# Shaping an antibody interface against a Bacillota helix-turn-helix protein

The target, a helix-turn-helix protein from Bacillota: MVLFAQRLKEIRVSQKITQKAVAEFLNIKETSYQHYEYGKREPNYETLFKLCHYFNVSADYLLGLSDDPIIHRKEDTHEQ

The starting binder, an antibody Fv: VH: EVQLVQSGAEVKKPGASVKVSCKASGFSLTTFGVHWVRQRPGQGLEWIGWIALHRGRLMFDPKFQGKARITVDASISTAYLELSRLRSDDTAVYYCSRLLLKYWGQGTLVTVSS VL: AVVMTQTPLSLPVTLGQPASISCKSSQSLVSSDGDTLLNWFQQRPGQSPKRLIYLASNRDSGVPDRFSGSGSGTDFTLKISRVEAEDLGVYYCWQDTFSTSTFGQGTKLEIK

A model of the two together, with the target as the first chain:
Amino acid sequence: MVLFAQRLKEIRVSQKITQKAVAEFLNIKETSYQHYEYGKREPNYETLFKLCHYFNVSADYLLGLSDDPIIHRKEDTHEQ
Amino acid sequence: EVQLVQSGAEVKKPGASVKVSCKASGFSLTTFGVHWVRQRPGQGLEWIGWIALHRGRLMFDPKFQGKARITVDASISTAYLELSRLRSDDTAVYYCSRLLLKYWGQGTLVTVSS
Amino acid sequence: AVVMTQTPLSLPVTLGQPASISCKSSQSLVSSDGDTLLNWFQQRPGQSPKRLIYLASNRDSGVPDRFSGSGSGTDFTLKISRVEAEDLGVYYCWQDTFSTSTFGQGTKLEIK
């Protein structure tokens, strides 16, 4: 089950951030951001990428594929 | 699976300090804030404070200002609660919790007795 | 500081009957974003607390649908439509506004 809207709202509230602050970061109208949290709008890949960076959470977590919020970056798994 | 594993029970004398740890597996402590909550014997839950390093946030209930310290060691995914100048009425179970208190540690009993 | 007042503090019940627990805050818990920053918890004897309801009315995954949360501004209610033996324990409301957090005193749900 895709949990994007639920997890987005929960993490924003848990980090004590306003919807206005996130909308400003995304450079969109506050009402457009609110539609993400209401489940009325889905992010494109660029928006999902920005949200993962903003909240420092993995896309797998936001989508509900994993309860692991850690971003597994290439540098974190760098082979030498 | 997300788990918060706390350090073991402590017995302290009045006036001492204690440091309780809370290790997170399955997520970063810097991403989600860590709350500390205590429960004295036979009593309700008391919120102590919250830390979120990602957002530069640190807050305490005024009752615990200057008595409690909350820190995080991100390299080992561990949060700490330190209480100073312990009194007998600080005897309690201390919990760590995350994400609007969705995930809870198992609790750490701190007993303060002479 | 926001004061959270729960009533009753002790609620004797008959299994299979409904139960209702009230929580009142000294200030509105509605954020500038319209979120109601009130959450409900259950603590069974000898266990860590468990979140039941977040943001006033959202039931957590795995929580039975006999639990429901409702309320506005400063007045909140947790309802159990049919009390089961596993529901016995203490229930807490918790506010998490952008300043500090506060628990209510707790309501002990026990057999009459």

The site centers on the target helix carrying K9, E10, R12, V13 and Q15, and the turn that follows through K16 to Q19. Beside it lie Y54, N56 and a loop containing P69 and I70. VH spans the helix and this neighboring surface, while VL faces the helix and turn.

Binder residues always carry VH or VL, and unprefixed residues belong to the target. Numbering is sequential along each chain, not by an antibody scheme. All structures and binding effects here are predicted by computer, and none is measured in a laboratory. Each mutant is built on and compared with the running best, initially the starting design.

## The turn at Q15 and K16

The first mutant combines VH T31S, VL D96G and VL F98L. VH T31 hydrogen-bonds with Q15 and N56 and rests against V57. VL D96 forms a salt bridge with K16, and VL F98 lies against the same lysine.

The combination comes out behind in the prediction. VH S31 keeps the hydrogen bonds but loses V57, and both new VL residues meet K16 through backbone hydrogen bonds. Losing the salt bridge is a plausible cost, although the replacements are not separated here.

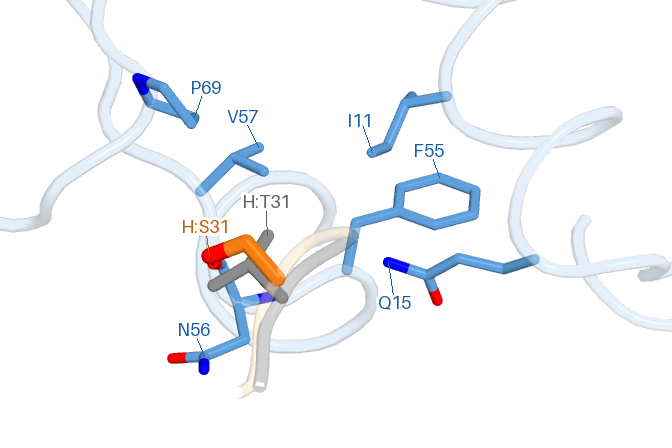
VH T31S near target Q15, N56 and V57, with the old side chain gray, the new one orange and target residues blue. Throughout, dashed lines are the polar contacts of just the one model drawn; some don't hold up in repeat predictions, and the text doesn't count them.

VL F98G, on its own, removes the aromatic ring that lies against K16. Predicted binding is essentially unchanged, and the running best stays. VL G98 and VL D96 make backbone hydrogen bonds to K16, while VL T97 loses its own. The ring appears dispensable, perhaps because the loop has other ways to hold the lysine.

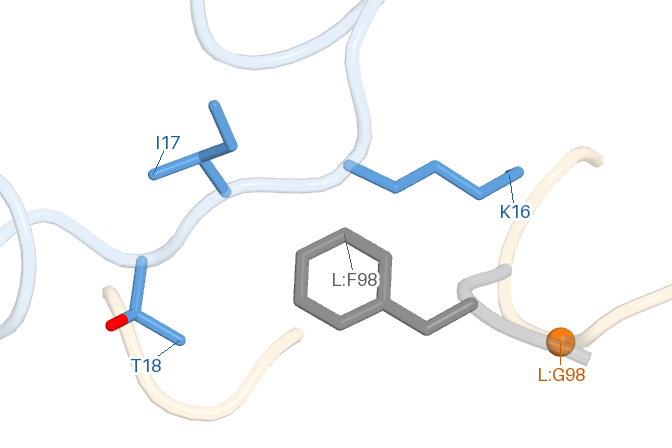
VL F98G beside target K16, I17 and T18.

## The helix face and its flanks

VH L100R puts arginine in place of a CDR-H3 leucine that sits against V13 and S14. This is predicted to diminish binding. No reliable bound arrangement emerges, so new contacts cannot be read. A long, charged side chain probably suits the small nonpolar patch at V13 poorly.

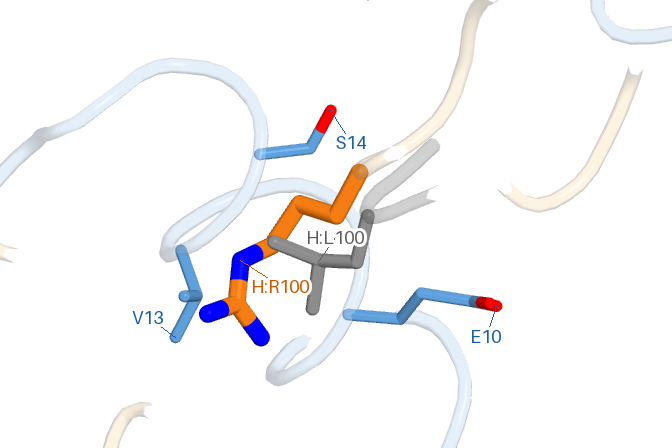
VH L100R with target E10, V13 and S14.

VH L100H offers V13 and S14 a polar ring instead of the same leucine. The mutant falls far behind in the prediction. Its placement on the target is again uncertain, but histidine may match neither the shape nor the hydrophobic character that leucine supplies.

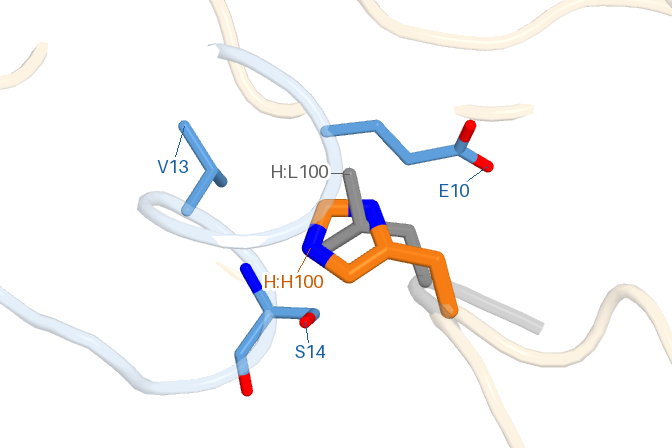
VH L100H with target E10, V13 and S14.

Next come VH G26I, VH F27L and VH R57D together. VH G26 only grazes D68 and P69, VH F27 leans on P69, and VH R57 lies along K16 and hydrogen-bonds to its backbone.

The prediction puts this mutant behind. VH I26 reaches I70 and VH L27 keeps P69, but VH D57 scarcely meets K16. Nearby, VH T31 loses V57, VH F32 loses Y61, and VH H54 loses its hydrogen bond to Y54. These scattered losses may outweigh the added packing.

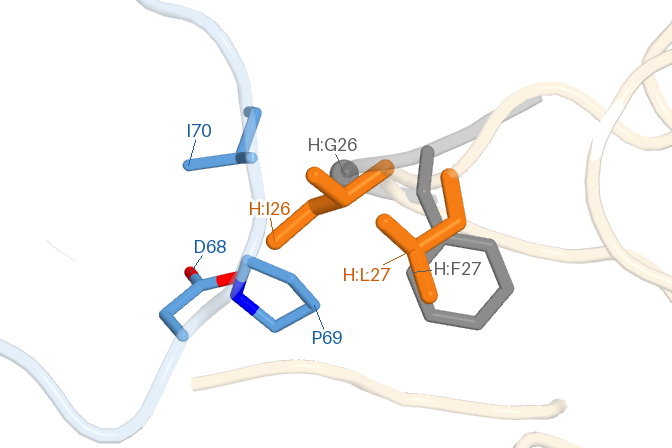
VH F27L and VH G26I near target D68, P69 and I70, with the old binder superimposed on the new pose.

VL D33E lengthens an acidic CDR-L1 side chain by one methylene. The aspartate forms a salt bridge with R12, fits against T18 and Q19, and hydrogen-bonds to the Q19 backbone, with the like charge of E30 nearby.

Predicted binding diminishes. Glutamate keeps all of these contacts, but its neighbors change: among other shifts, VL L55 loses V13, and VL T97 and VL F98 lose K16. Accommodating the extra length may displace the surrounding loops.

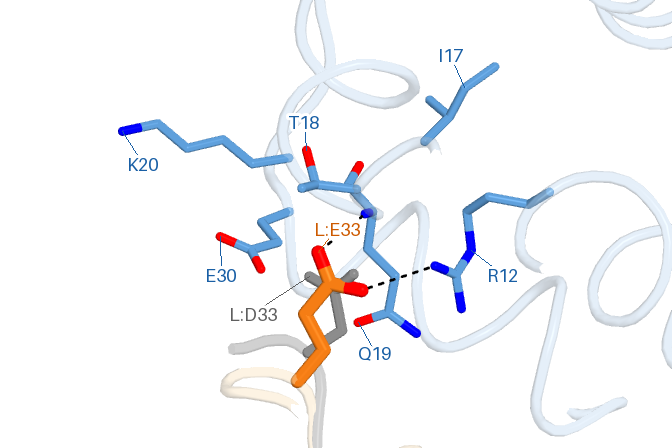
VL D33E among target R12, T18, Q19 and E30.

With VH L100F, the leucine against V13 and S14 becomes a larger, aromatic hydrophobe. It comes out behind in the prediction. Phenylalanine keeps V13 but loses S14, suggesting that this position depends on shape as well as hydrophobicity.

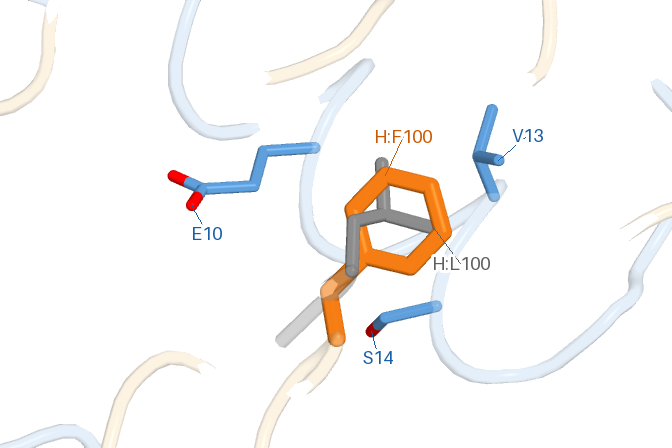
VH L100F with target E10, V13 and S14.

Another mutant shrinks three side chains through VH F32G, VH L100V and VL L37V. VH F32 nestles among I11, Y61 and P69, VH L100 covers V13 and S14, and VL L37 just brushes V13.

The set is predicted to diminish binding greatly, and it yields no dependable model of the complex. Removing so much nonpolar surface at once may leave the interface poorly filled, but no single replacement can be blamed.

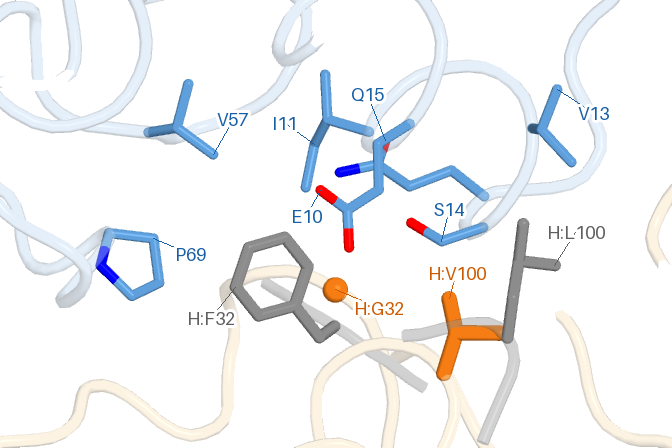
VH F32G and VH L100V with target I11, V13, S14 and P69.

## CDR-L1 and CDR-H1 on either side of the helix

VL D35R reverses the charge of an aspartate that forms salt bridges with K9 and R12 and also lies near E37. In the prediction it lands far behind, with no trustworthy docking geometry. The likely reason is that attraction to K9 and R12 turns into repulsion.

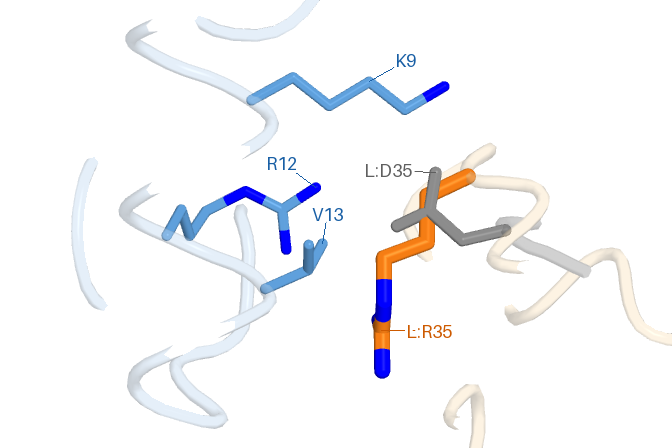
VL D35R with target K9, R12 and V13.

VH F32P exchanges the ring that contacts I11, Y61 and P69 for proline. The prediction comes out about level, so the replacement is not kept. Proline only skims Q15, VH T31 loses its contacts with Q15, N56 and V57, and VH V2 picks up D68. The contacts do not explain why these losses cost so little.

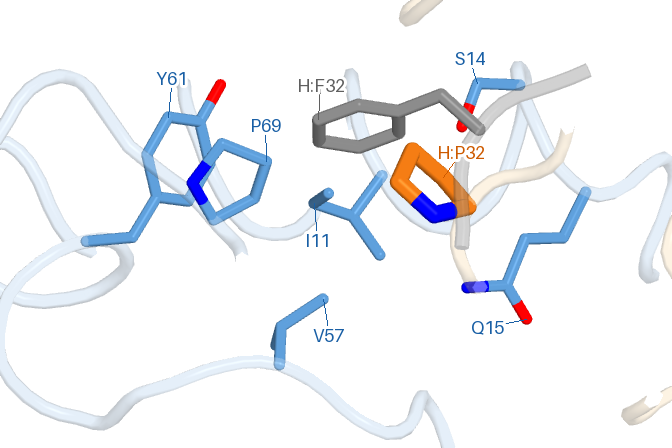
VH F32P near target I11, Q15, Y61 and P69.

VL D33L substitutes a similarly branched but nonpolar side chain for the aspartate that engages R12, T18 and Q19. Binding is predicted to diminish. The complex is too uncertain to inspect, but leucine can supply neither the salt bridge nor a side-chain hydrogen bond. Together with VL D33E, this suggests that both charge and length matter.

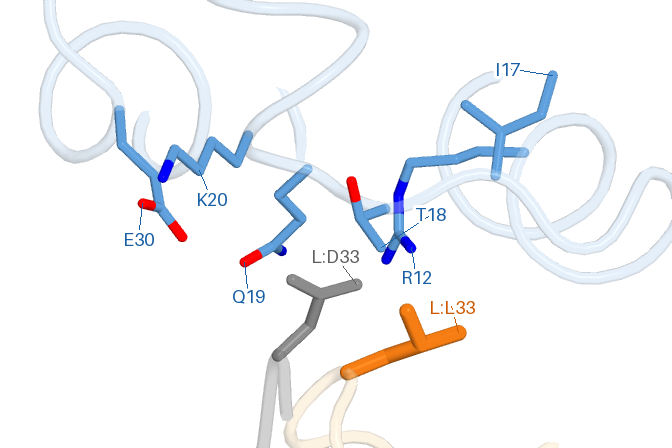
VL D33L with target R12, T18, Q19 and E30.

VL L37F enlarges a leucine that has only glancing contact with V13. This mutant finishes behind in the prediction, even though phenylalanine now rests against V13. The added contact does not account for the result, and the ring may crowd its neighbors.

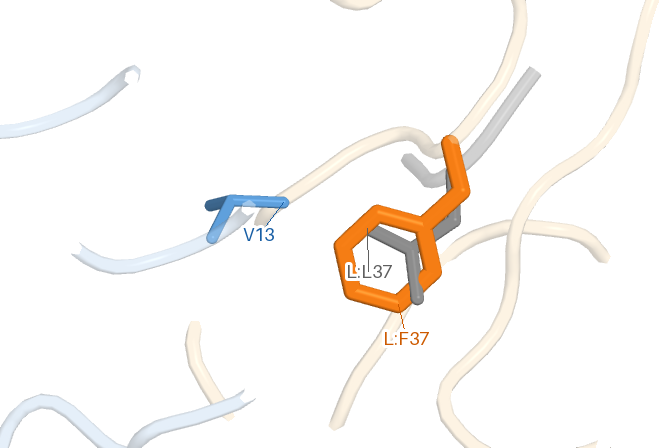
VL L37F beside target V13.

VH T31G, VH F32L and VL V30E arrive together. VH T31 contacts Q15, N56 and V57, VH F32 touches I11, Y61 and P69, and VL V30 has no lasting contact with the target.

The mutant comes out ahead in the prediction and becomes the running best, carrying all three replacements forward. VH G31 keeps only the backbone hydrogen bond to Q15, VH L32 retains I11 and P69, and VL E30 still finds no steady partner. The contacts alone do not explain the gain. Smaller residues might let CDR-H1 settle more comfortably, but the credit belongs to the set.

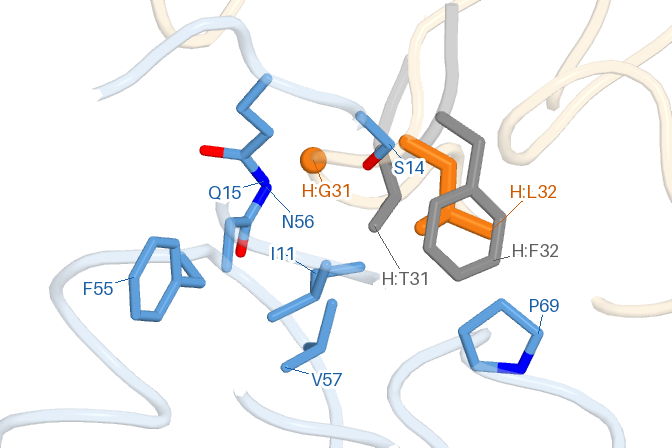
VH T31G and VH F32L near target I11, Q15, N56 and P69.

## CDR-H2 and CDR-L3 around the turn

VH A52L enlarges a CDR-H2 alanine that makes no consistent target contact. It is predicted to boost binding and joins the running best. Leucine reaches Q15, which VH W50 and VH R55 also contact. Meanwhile VH M59 loses K16, VH Y103 loses the D67 backbone, and VL F98 loses I17. Filling the space beside Q15 seems to be worth more than those contacts.

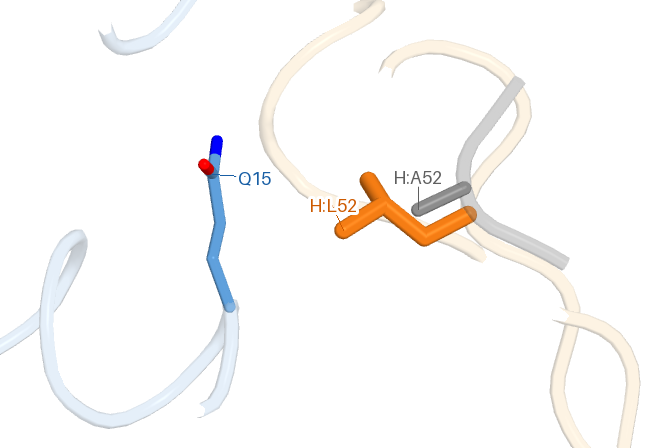
VH A52L beside target Q15.

VL T100S removes a methyl group from a CDR-L3 residue with no stable target contact. The prediction places it ahead, and it is carried forward. Serine does not engage the target either, yet VH M59 regains K16, VH Y103 regains its hydrogen bond to the D67 backbone, and VH V2 meets D68. The effect is presumably indirect, perhaps a small adjustment in how VH and VL sit together.

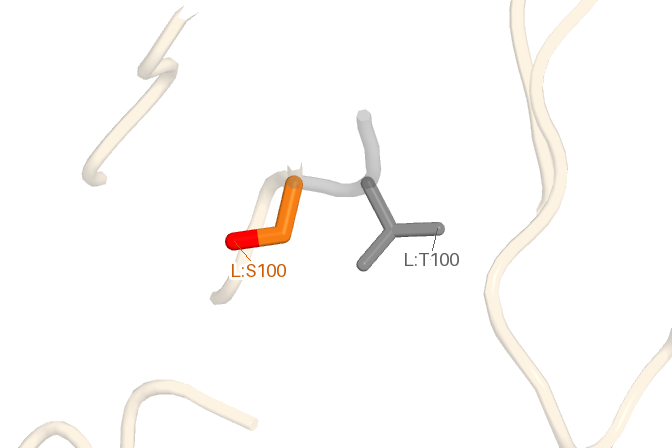
VL T100S, with no target residue close enough to be drawn.

## The rim near I70 and N56

VH S28R lengthens a serine that, in the running best, only brushes I70. Predicted binding hardly moves, and serine stays. Arginine makes glancing contact with I70, R73 and D76, while VH T30 loses its hydrogen bond to N56. The new charge apparently finds no firm partner.

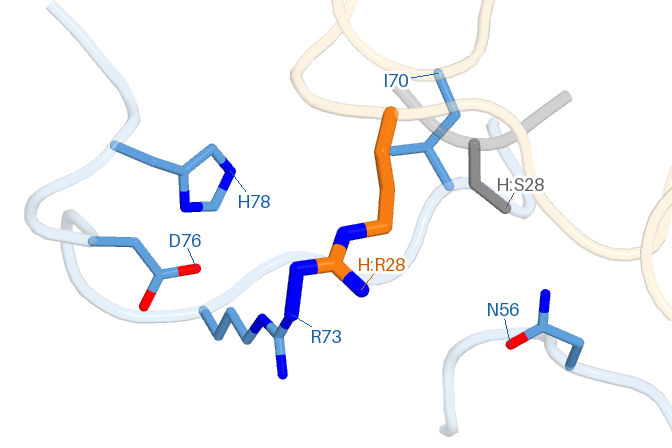
VH S28R near target N56, I70, R73 and D76.

VH T30M replaces the threonine that hydrogen-bonds to N56. The mutant is about even with the running best in the prediction and is not adopted. Methionine lies against N56, so packing may compensate for the missing hydrogen bond.

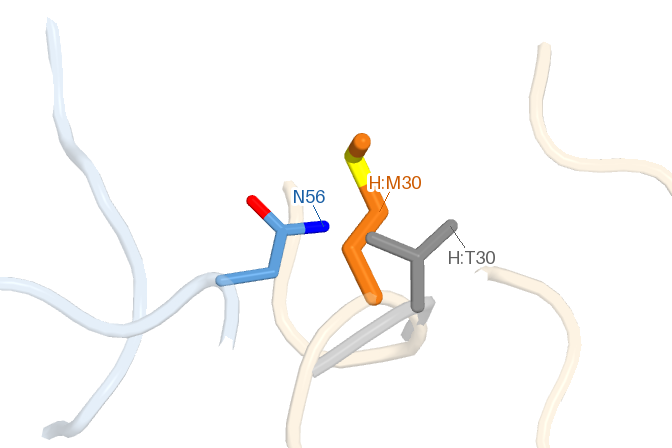
VH T30M beside target N56.

VH T30V keeps the branched shape of that threonine but removes the hydroxyl available to N56. Again the prediction shows no clear change, and threonine remains. Valine also rests against N56, supporting the inference that this hydrogen bond is exchangeable for nonpolar contact.

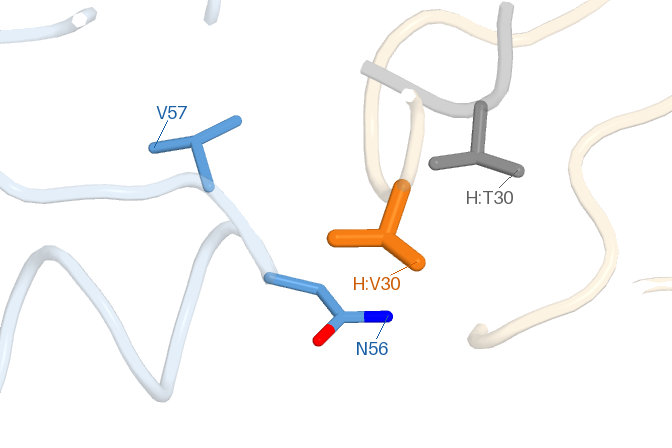
VH T30V beside target N56 and V57.

## The interface as a whole

The overall best design carries VH T31G, VH F32L, VH A52L, VL V30E and VL T100S. It comes out far ahead of the starting design in the prediction, and its interface is modelled with confidence.

Its sequence: VH: EVQLVQSGAEVKKPGASVKVSCKASGFSLTGLGVHWVRQRPGQGLEWIGWILLHRGRLMFDPKFQGKARITVDASISTAYLELSRLRSDDTAVYYCSRLLLKYWGQGTLVTVSS VL: AVVMTQTPLSLPVTLGQPASISCKSSQSLESSDGDTLLNWFQQRPGQSPKRLIYLASNRDSGVPDRFSGSGSGTDFTLKISRVEAEDLGVYYCWQDTFSSSTFGQGTKLEIK

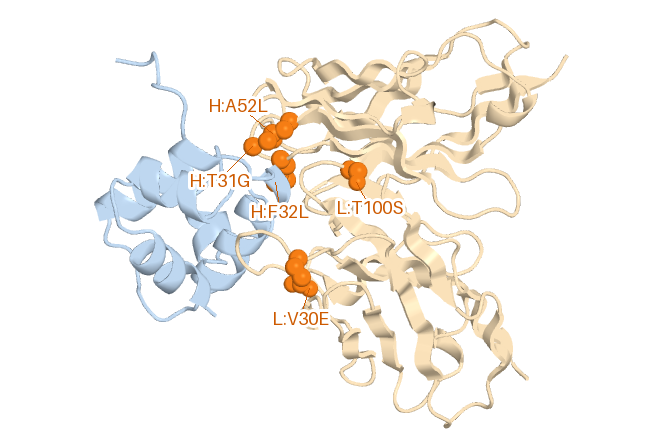
The whole final complex, with the target pale blue, the binder pale orange and side chains that differ from the start shown as orange spheres.

Against this target, the predictions favor a binder that answers the charges along the helix and turn. That means a short acidic side chain at VL 33 for R12 and the Q19 backbone, and an acid at VL 35 for K9 and R12. The best design also retains VL D96 against K16 and VL R51 against E10, though neither is tested alone.

Among these polar contacts, the predictions favor well-fitted aliphatic side chains: leucine at VH 100 over V13 and S14, and leucine at VH 52 beside Q15. Glycine at VH 31, leucine at VH 32 and glutamate at VL 30 are favored as a group, and serine at VL 100 appears to help indirectly. VH 28, VH 30 and VL 98 tolerate the single replacements tried.

The predictions argue against a positive charge facing K9 and R12, a longer or nonpolar residue at VL 33, charged or ring-shaped side chains at VH 100, phenylalanine at VL 37, and shrinking VH 32, VH 100 and VL 37 together.